The target is the ArnR1-like winged helix-turn-helix domain-containing protein from Nitrosotenuis.

Target sequence: MKTLSHIVKTLVDKGPECKTCLARDTNLNYARLAKHIVWLEKKGLVESKIESSKINIVLTKDGKEFASIISDIS

Starting nanobody, numbered sequentially rather than by an antibody scheme: QVQLQESGGGLVQAGGSLRLSCAASGTISSFVLIGWYRQAPGKERELVAGIILGEVIIYADSVKSRFTISRDNAKNTVYLQMNSLKPEDTAVYYCAARRSLSDPRLYWGQGTQVTVSS

This is the structural model for those sequences.
């Protein structure tokens, strides 16, 4: 829960970024981050987007609404 | 439409416990949010605890470790177990639900008063 909130909030604050950058910015090891990204993708909250040979994680419309719900609590 | 009915509020001494119940019309496992808000006198309504997307449990920092949200899907009921109550927990507690991420509408119960005396 706190970890998911941190990942989603980071994407709101910094916008799209690669998994390595996101792991650094959330202070997670890559394996833990990847598990959370899989879950977020399965729920339709994030997607991967290719920009100039980089793969970025991007919040979907549903992901932004999820972030809004979590933000009201934290 | 979603109808929500709270029960279990009352007066309790500081340090005591209460368990709130919220009976919902409909399948609570399908709601993107079901949980509890509270509104203390002179303050804005705040989320206390919630179950998001049927899996993610969240708590306000002020109630963490003292309150526990749970559910019984067969009874379409969500519970809030409140332990180690403090006078600052005094508020009207509302059950609330959100059906989908695409619809921001919250459905509200009528509220139940919780009063914690020192």
């Amino acid at each position: 829960m706190k970890t998911l909130s941190h990942i989603v909030k980071t994407l709101v604050d910094k916008g799209p970024e690669c998994k390595t950058c996101l792991a650094r910015d959330t202070n997670l090891n890559y394996a833990r981050l990847a598990k959370h990204i899989v879950w977020l993708e399965k729920k339709g909250l994030v997607e991967s987007k290719i920009e100039s040979s980089k793969i970025n994680i991007v919040l979907t419309k549903d992901g932004k609404e999820f972030a809004s719900i979590i933000s009201d609590i934290s | 439409q979603v109808q929500l009915q709270e029960s279990g509020g009352g007066l309790v001494q500081a340090g005591g416990s209460l368990r709130l119940s919220c009976a919902a019309s409909g399948t609570i496992s399908s709601f993107v949010l079901i949980g509890w808000y509270r509104q203390a006198p002179g303050k804005e309504r705040e989320l206390v605890a919630g179950i998001i997307l049927g899996e993610v449990i969240i708590y306000a920092d002020s109630v963490k470790s003292r309150f526990t949200i749970s559910r019984d899907n067969a009874k379409n009921t969500v519970y809030l177990q409140m332990n180690s109550l403090k006078p600052e927990d005094t508020a009207v507690y509302y059950c609330a639900a959100r059906r989908s991420l695409s619809d921001p509408r919250l459905y509200w119960g009528q509220g139940t008063q919780v009063t914690v005396s020192s």

All structures and binding changes described here are computer predictions, not laboratory measurements.

## Round 1: Position 57

What does p.Ile57Thr do in the nanobody's CDR2 loop? Predicted binding is essentially unchanged, so the starting design remains the reference. Ile57 only grazes target Met1, and the smaller, polar threonine makes no lasting contact. Little seems to depend on that touch.

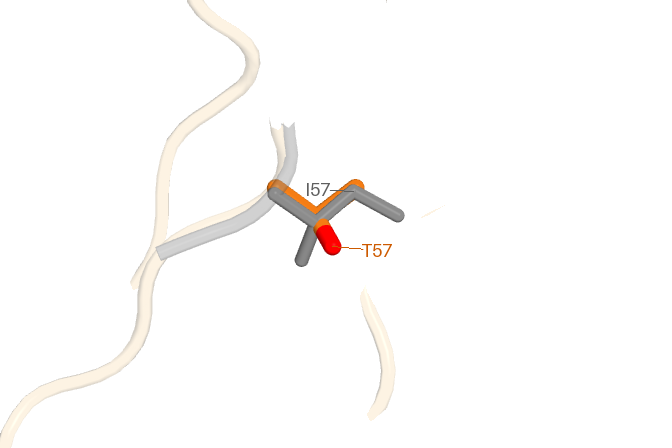
Close-up of p.Ile57Thr, with no target residue near enough to draw; in close-ups, old side chains are gray, new ones orange and target residues blue. Here and below, any dashes link polar atoms that lie close in one sampled model; the text follows the consensus of the predictions, so the two can differ.

## Round 2: Positions 52 and 56

How do p.Ile52Val and p.Val56Leu, both in CDR2, fare together? Predicted binding is stronger, and this design becomes the reference. Val52 keeps isoleucine's contact with target Phe66. Val56 touched target Met1 and Trp39, while the longer leucine also reaches Leu4 and Phe66. Nanobody Asp61 gains a salt bridge to target Lys2 as well. Fuller coverage of a hydrophobic patch plausibly helps, though neither mutation is tested alone.

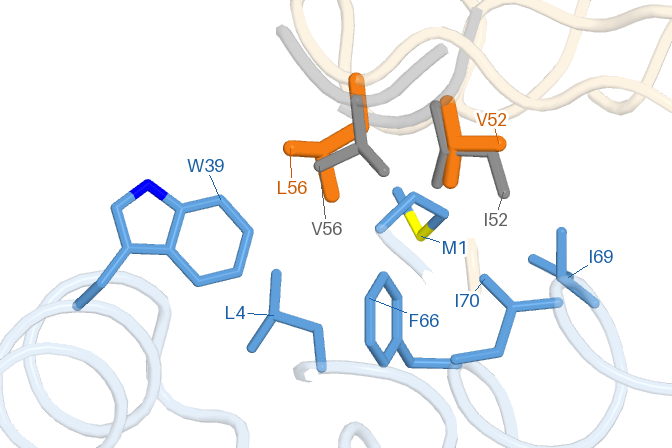
p.Ile52Val and p.Val56Leu with target Met1, Leu4, Trp39, Phe66, Ile69 and Ile70.

## Round 3: Positions 59 and 99

What follows from p.Tyr59Ile in CDR2 with p.Arg99Leu in CDR3? The modelled interaction stays about the same, and the reference stands. Neither original residue has a steady target contact. Ile59 merely brushes target Ile73, and Leu99 stays uninvolved. Nanobody Lys64 no longer sits near the like-charged target Lys2, but no net benefit appears.

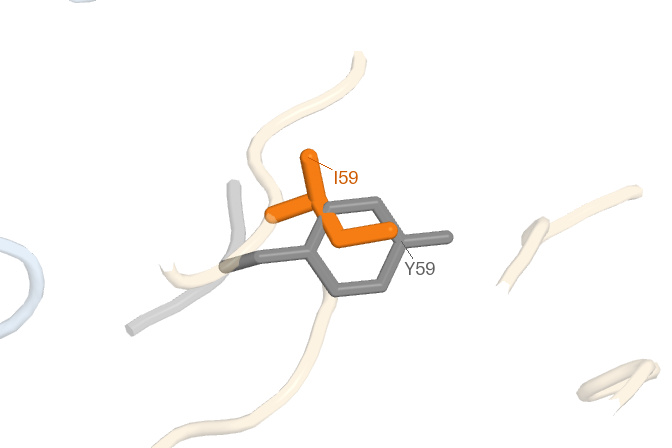
p.Tyr59Ile, with no target residue close enough to show.

## Round 4: Positions 54 and 101

Does pairing p.Gly54Asp in CDR2 with p.Leu101Phe in CDR3 matter? The design is predicted to bind much better, and both mutations enter the reference. Position 54 has no steady target contact before or after. Leu101 lay against target Asp62 and Glu65; phenylalanine keeps both and adds Leu45, Phe66 and Ile69. Elsewhere, nanobody Ala60 meets target Ile73, and the Asp61 salt bridge disappears. A broad aromatic ring suits these hydrophobic neighbors and is a likely contributor, although Asp54 could act indirectly.

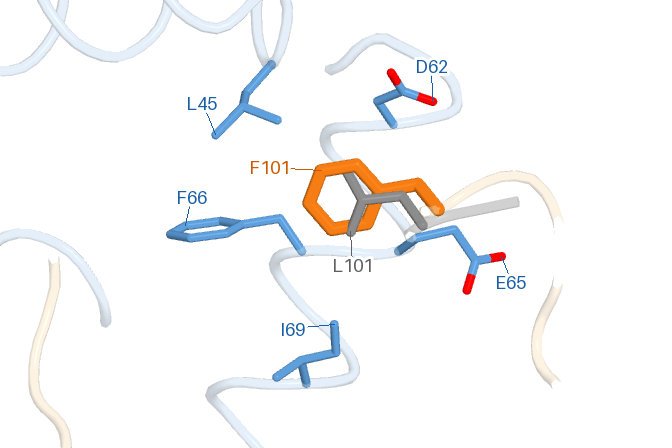
p.Leu101Phe with target Leu45, Asp62, Glu65, Phe66 and Ile69.

## Round 5: Positions 56 and 98

What happens with p.Leu56Gly in CDR2 and p.Arg98Ile in CDR3? The pair comes out behind in the prediction and is dropped. Glycine gives up leucine's contacts with target Leu4 and Phe66 and only skims Met1. Ile98 rests against target Ile69 but cannot replace arginine's salt bridge to Glu65. The nanobody also shifts, trading several other contacts. Either mutation could be responsible.

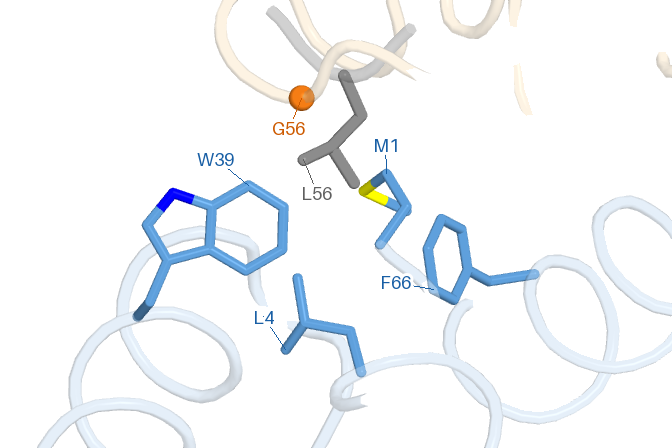
p.Leu56Gly with target Met1, Leu4, Trp39 and Phe66.

## Round 6: Position 98

How does p.Arg98Asn perform by itself? Predicted binding is much weaker, so Arg98 stays. No reliable placement of the nanobody emerges, leaving the new contacts unknown. Asparagine is shorter and neutral, which suggests that arginine's long, charged reach to target Glu65 matters.

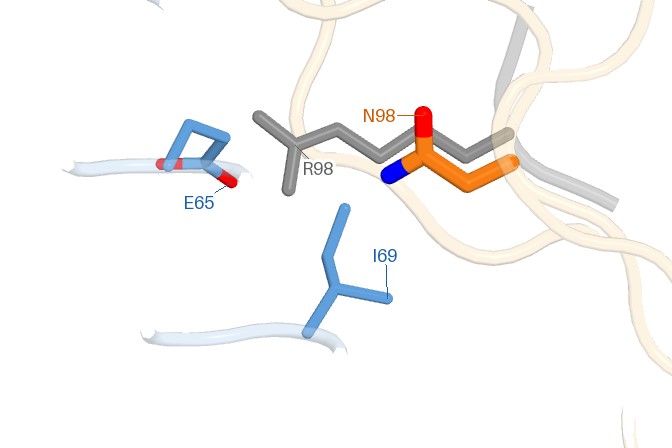
p.Arg98Asn with target Glu65 and Ile69.

## Round 7: Position 59

What about p.Tyr59Leu in CDR2? It is predicted to stabilize the complex, and Leu59 joins the reference. Tyrosine and leucine both make only glancing contact with target Ile73, so the contacts do not explain the gain.

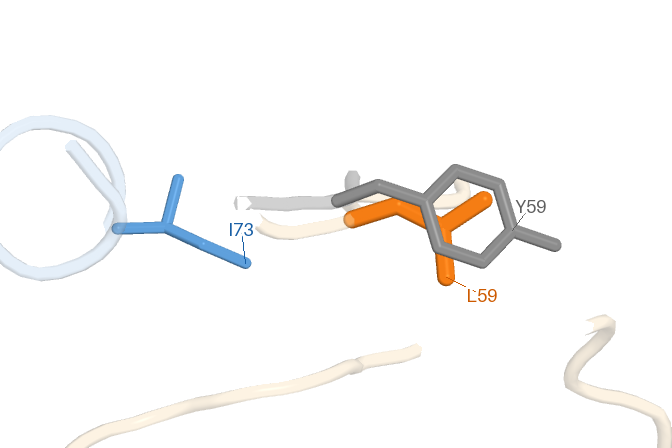
p.Tyr59Leu with target Ile73.

## Round 8: Position 56

Does the isomer swap p.Leu56Ile make a difference? The modelled interaction gets weaker, and leucine is kept. In the reference, Leu56 touches target Met1, Leu4 and Phe66. Isoleucine touches all three plus Trp39, so having more neighbors does not account for the result. Branching next to the backbone may fit this site less comfortably.

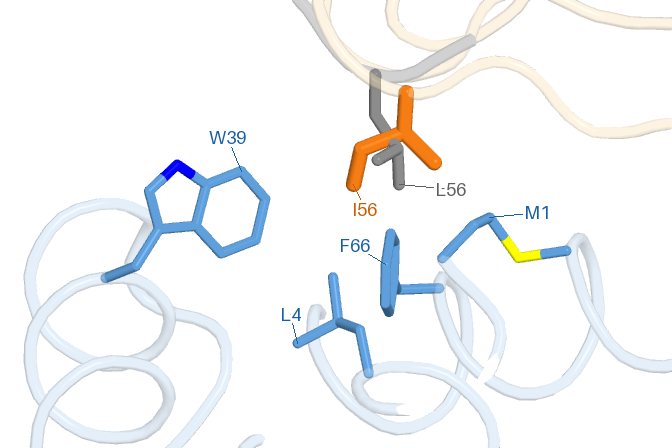
p.Leu56Ile with target Met1, Leu4, Trp39 and Phe66.

## Round 9: Positions 98 and 101

Where do p.Arg98Met and p.Phe101Asn take CDR3? The design is predicted to bind far worse and is set aside. Its position on the target becomes uncertain. Methionine cannot form the salt bridge to target Glu65, and small, polar asparagine is a poor substitute for a ring lying against target Leu45, Phe66 and Ile69. Their separate costs are unknown.

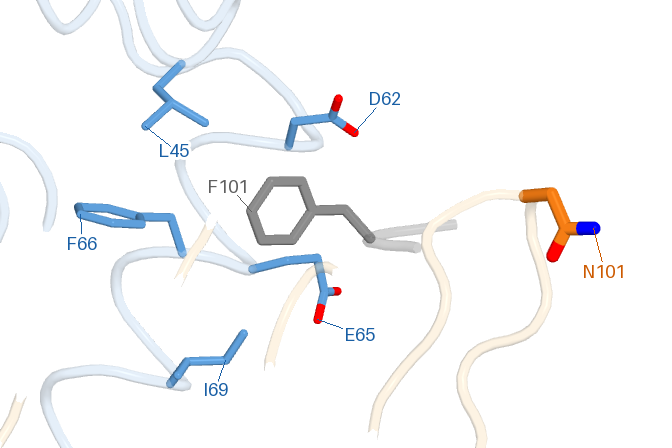
p.Phe101Asn, laid onto the earlier design's pose, with target Leu45, Asp62, Glu65, Phe66 and Ile69.

## Round 10: Positions 98 and 101

And if the same positions receive p.Arg98Gly and p.Phe101Tyr? This pair falls far behind in the prediction, leaving the reference in place. No dependable binding arrangement is found. Tyrosine keeps the ring and adds a hydroxyl, while glycine removes the side chain that paired with target Glu65. Replacing Arg98 alone was already costly, so this says little about tyrosine.

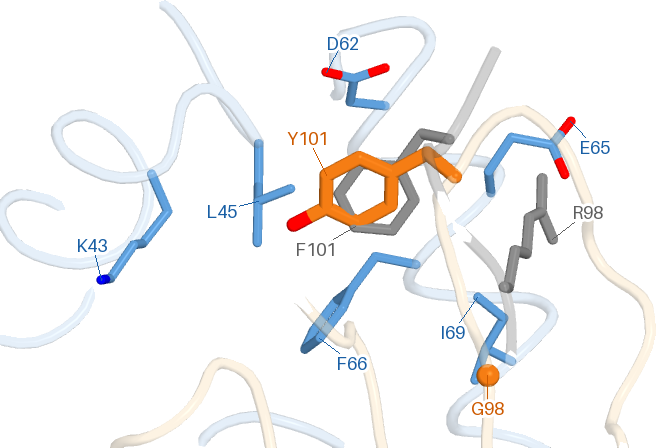
p.Arg98Gly and p.Phe101Tyr with target Lys43, Leu45, Asp62, Glu65, Phe66 and Ile69.

## Round 11: Positions 59 and 101

What comes of p.Leu59Thr with p.Phe101Met? Predicted binding is much weaker, and neither is kept. Thr59 loses the faint touch on target Ile73. Met101 retains target Asp62, Glu65 and Phe66 but misses Leu45 and Ile69. Nanobody Leu33 and Leu56 also lose contacts with target Ile69 and Phe66, respectively. A flexible chain may fill this site less well than a flat ring, though threonine could share the blame.

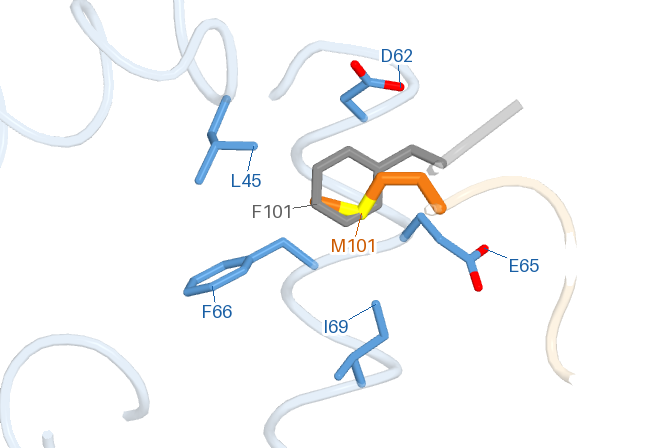
p.Phe101Met with target Leu45, Asp62, Glu65, Phe66 and Ile69.

## Round 12: Positions 33 and 55

How does the complex respond to p.Leu33Asp in CDR1 and p.Glu55Met in CDR2? They are predicted to destabilize it greatly and are discarded. The nanobody cannot be placed with confidence. Leu33 lay against target Ile69, a hydrophobic partner ill suited to aspartate. Glu55 rested against and hydrogen-bonded to target Trp39 and formed a salt bridge with Lys43; methionine cannot reproduce that polar network. Either change might explain the drop.

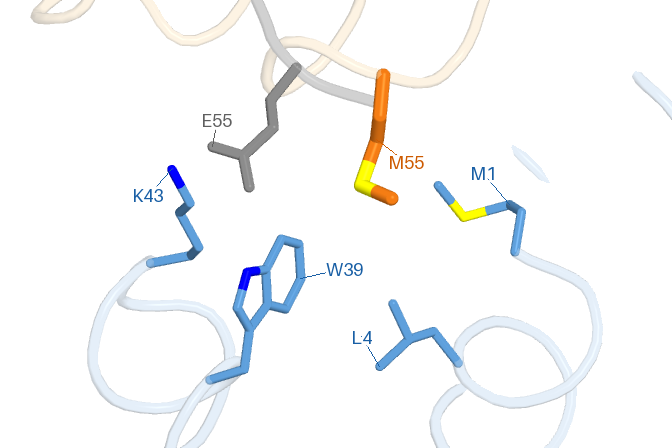
p.Glu55Met with target Met1, Leu4, Trp39 and Lys43.

## Round 13: Positions 56 and 59

What is the effect of p.Leu56Asp with p.Leu59Ile? The modelled interaction gets far weaker, so both leucines remain. No trustworthy pose results. Leu59 only brushed target Ile73, whereas Leu56 sat among target Met1, Leu4 and Phe66. Burying a charge there would be expensive, making aspartate the likelier cause.

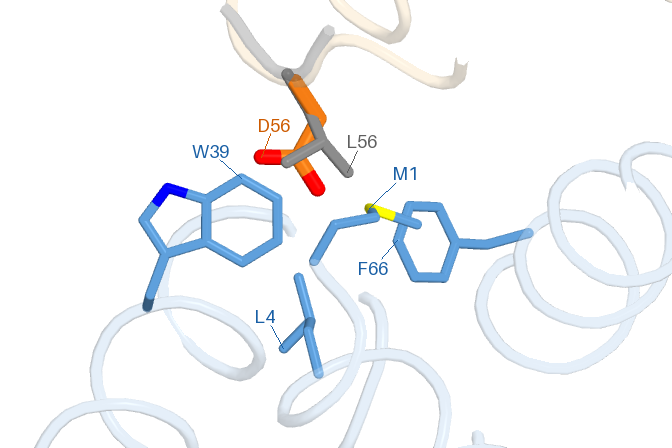
p.Leu56Asp, laid onto the earlier design's pose, with target Met1, Leu4, Trp39 and Phe66.

## Round 14: Positions 53 and 98

How do two tyrosines fare, p.Leu53Tyr in CDR2 and p.Arg98Tyr in CDR3? The design is predicted to bind much worse and is not adopted. Tyr53 adds target Trp39 and Phe66 to leucine's contact with Lys43. Tyr98 touches target Glu65 and Ile69, replacing the Glu65 salt bridge with a hydrogen bond. The pose moves, and nanobody Leu47, Glu55 and Leu56 lose contacts as others form. The new interactions apparently cannot offset the losses.

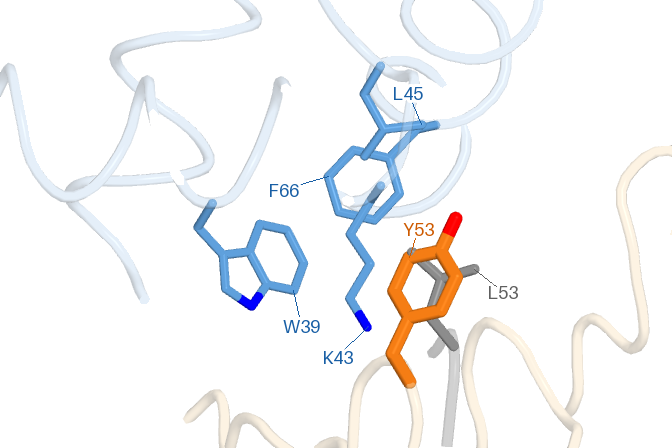
p.Leu53Tyr with target Trp39, Lys43, Leu45 and Phe66.

## Round 15: Position 98

What does p.Arg98His do alone? Predicted binding is far weaker, and the reference holds. Histidine, shorter and mostly neutral, touches target Ile69 but makes no salt bridge to Glu65. Nanobody Leu33 and Phe101 lose target Ile69, and Leu56 loses target Phe66, despite some new CDR2 contacts. Arginine may therefore help seat the surrounding interface too.

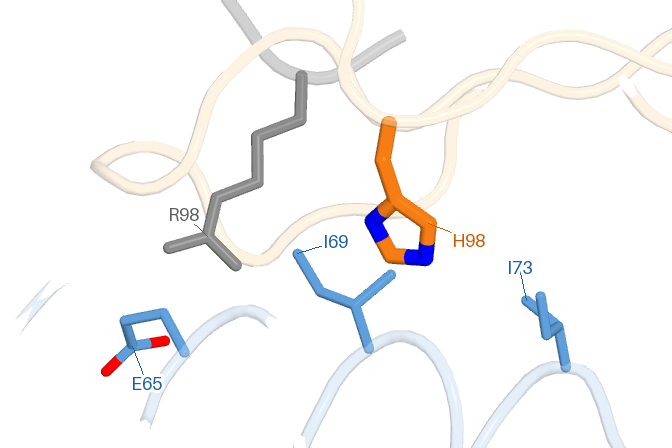
p.Arg98His with target Glu65, Ile69 and Ile73.

## Round 16: Position 58

How does p.Ile58Tyr play out in CDR2? It comes out behind in the prediction, so isoleucine stays. Ile58 contacts target Met1 and Ile73. Tyrosine keeps Ile73 and hydrogen-bonds to its backbone, but loses Met1. Nanobody Leu33 and Leu53 also lose contacts, while Arg98 gains some. The compact aliphatic fit seems worth more than the added hydrogen bond.

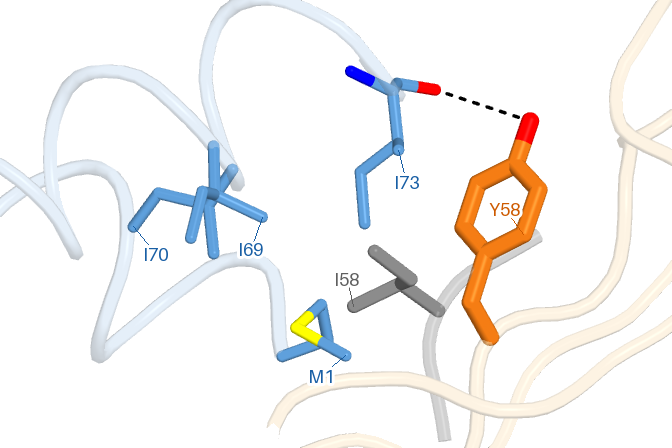
p.Ile58Tyr with target Met1, Ile69, Ile70 and Ile73.

## Round 17: Positions 56 and 59

What if p.Leu56Ile is combined with p.Leu59Tyr? The modelled interaction gets weaker, and the reference is unchanged. Ile56 again adds target Trp39 to leucine's contacts, and Tyr59 grazes target Ile73 just as leucine does. The contacts offer no explanation, but the result agrees with rounds 7 and 8, which favored leucine at each position separately.

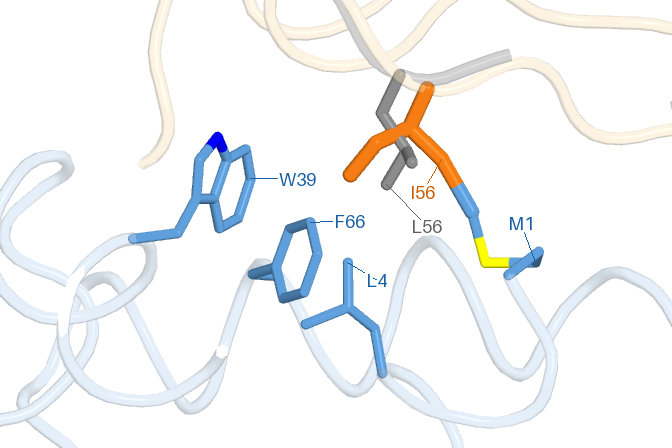
p.Leu56Ile with target Met1, Leu4, Trp39 and Phe66.

## Round 18: Positions 58 and 101

What results from p.Ile58Tyr together with p.Phe101Lys? The pair is predicted to destabilize the complex severely and is rejected. No convincing pose is found. Tyr58 alone caused a smaller setback, so Lys101 probably adds to it. Although target Asp62 and Glu65 are acidic, lysine would bring a charge to the hydrophobic Leu45, Phe66 and Ile69 that the ring covered.

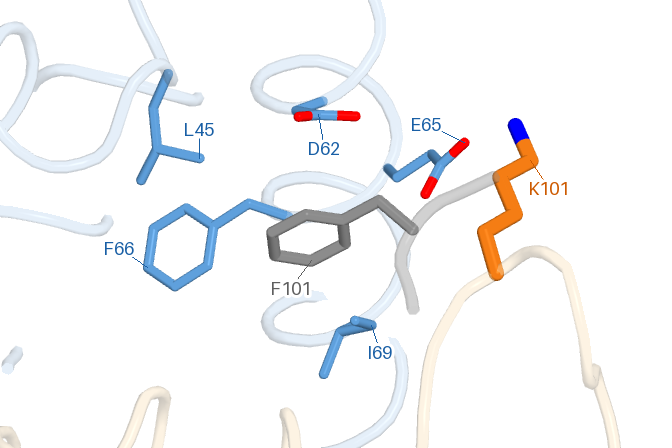
p.Phe101Lys with target Leu45, Asp62, Glu65, Phe66 and Ile69.

## What the target wants

The best design is the reference from round 7, carrying p.Ile52Val, p.Gly54Asp, p.Val56Leu, p.Tyr59Leu and p.Leu101Phe. It is predicted to bind far better than the starting nanobody, with moderate confidence in the modelled interface.

Final sequence: QVQLQESGGGLVQAGGSLRLSCAASGTISSFVLIGWYRQAPGKERELVAGIVLDELIILADSVKSRFTISRDNAKNTVYLQMNSLKPEDTAVYYCAARRSFSDPRLYWGQGTQVTVSS

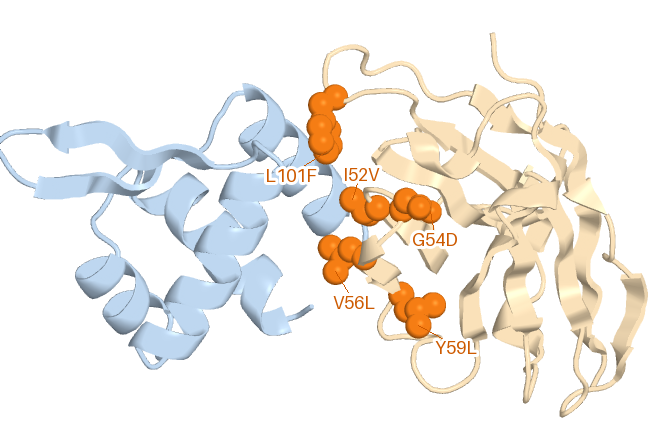
The whole final complex, with the target pale blue, the nanobody pale orange and side chains that differ from the start as orange spheres.

The predictions favor hydrophobic coverage of a largely helical surface, supported by matched charges. In CDR3, they favor Arg98 paired with target Glu65, and Phe101 spread over target Leu45, Phe66 and Ile69. In CDR2, they favor Leu56 against target Met1, Leu4 and Phe66, Ile58 against target Met1 and Ile73, and leucine over tyrosine at position 59 for reasons that remain unclear. Nanobody Leu33 beside target Ile69 and Glu55 beside target Trp39 and Lys43 also look worth keeping, though they are only tested together.

The predictions argue against replacing Arg98, or putting isoleucine at nanobody position 56 or tyrosine at 58. Less directly, they disfavor charged or small polar side chains at the hydrophobic positions 33, 56 and 101. An extra contact or hydrogen bond does not by itself mean stronger predicted binding.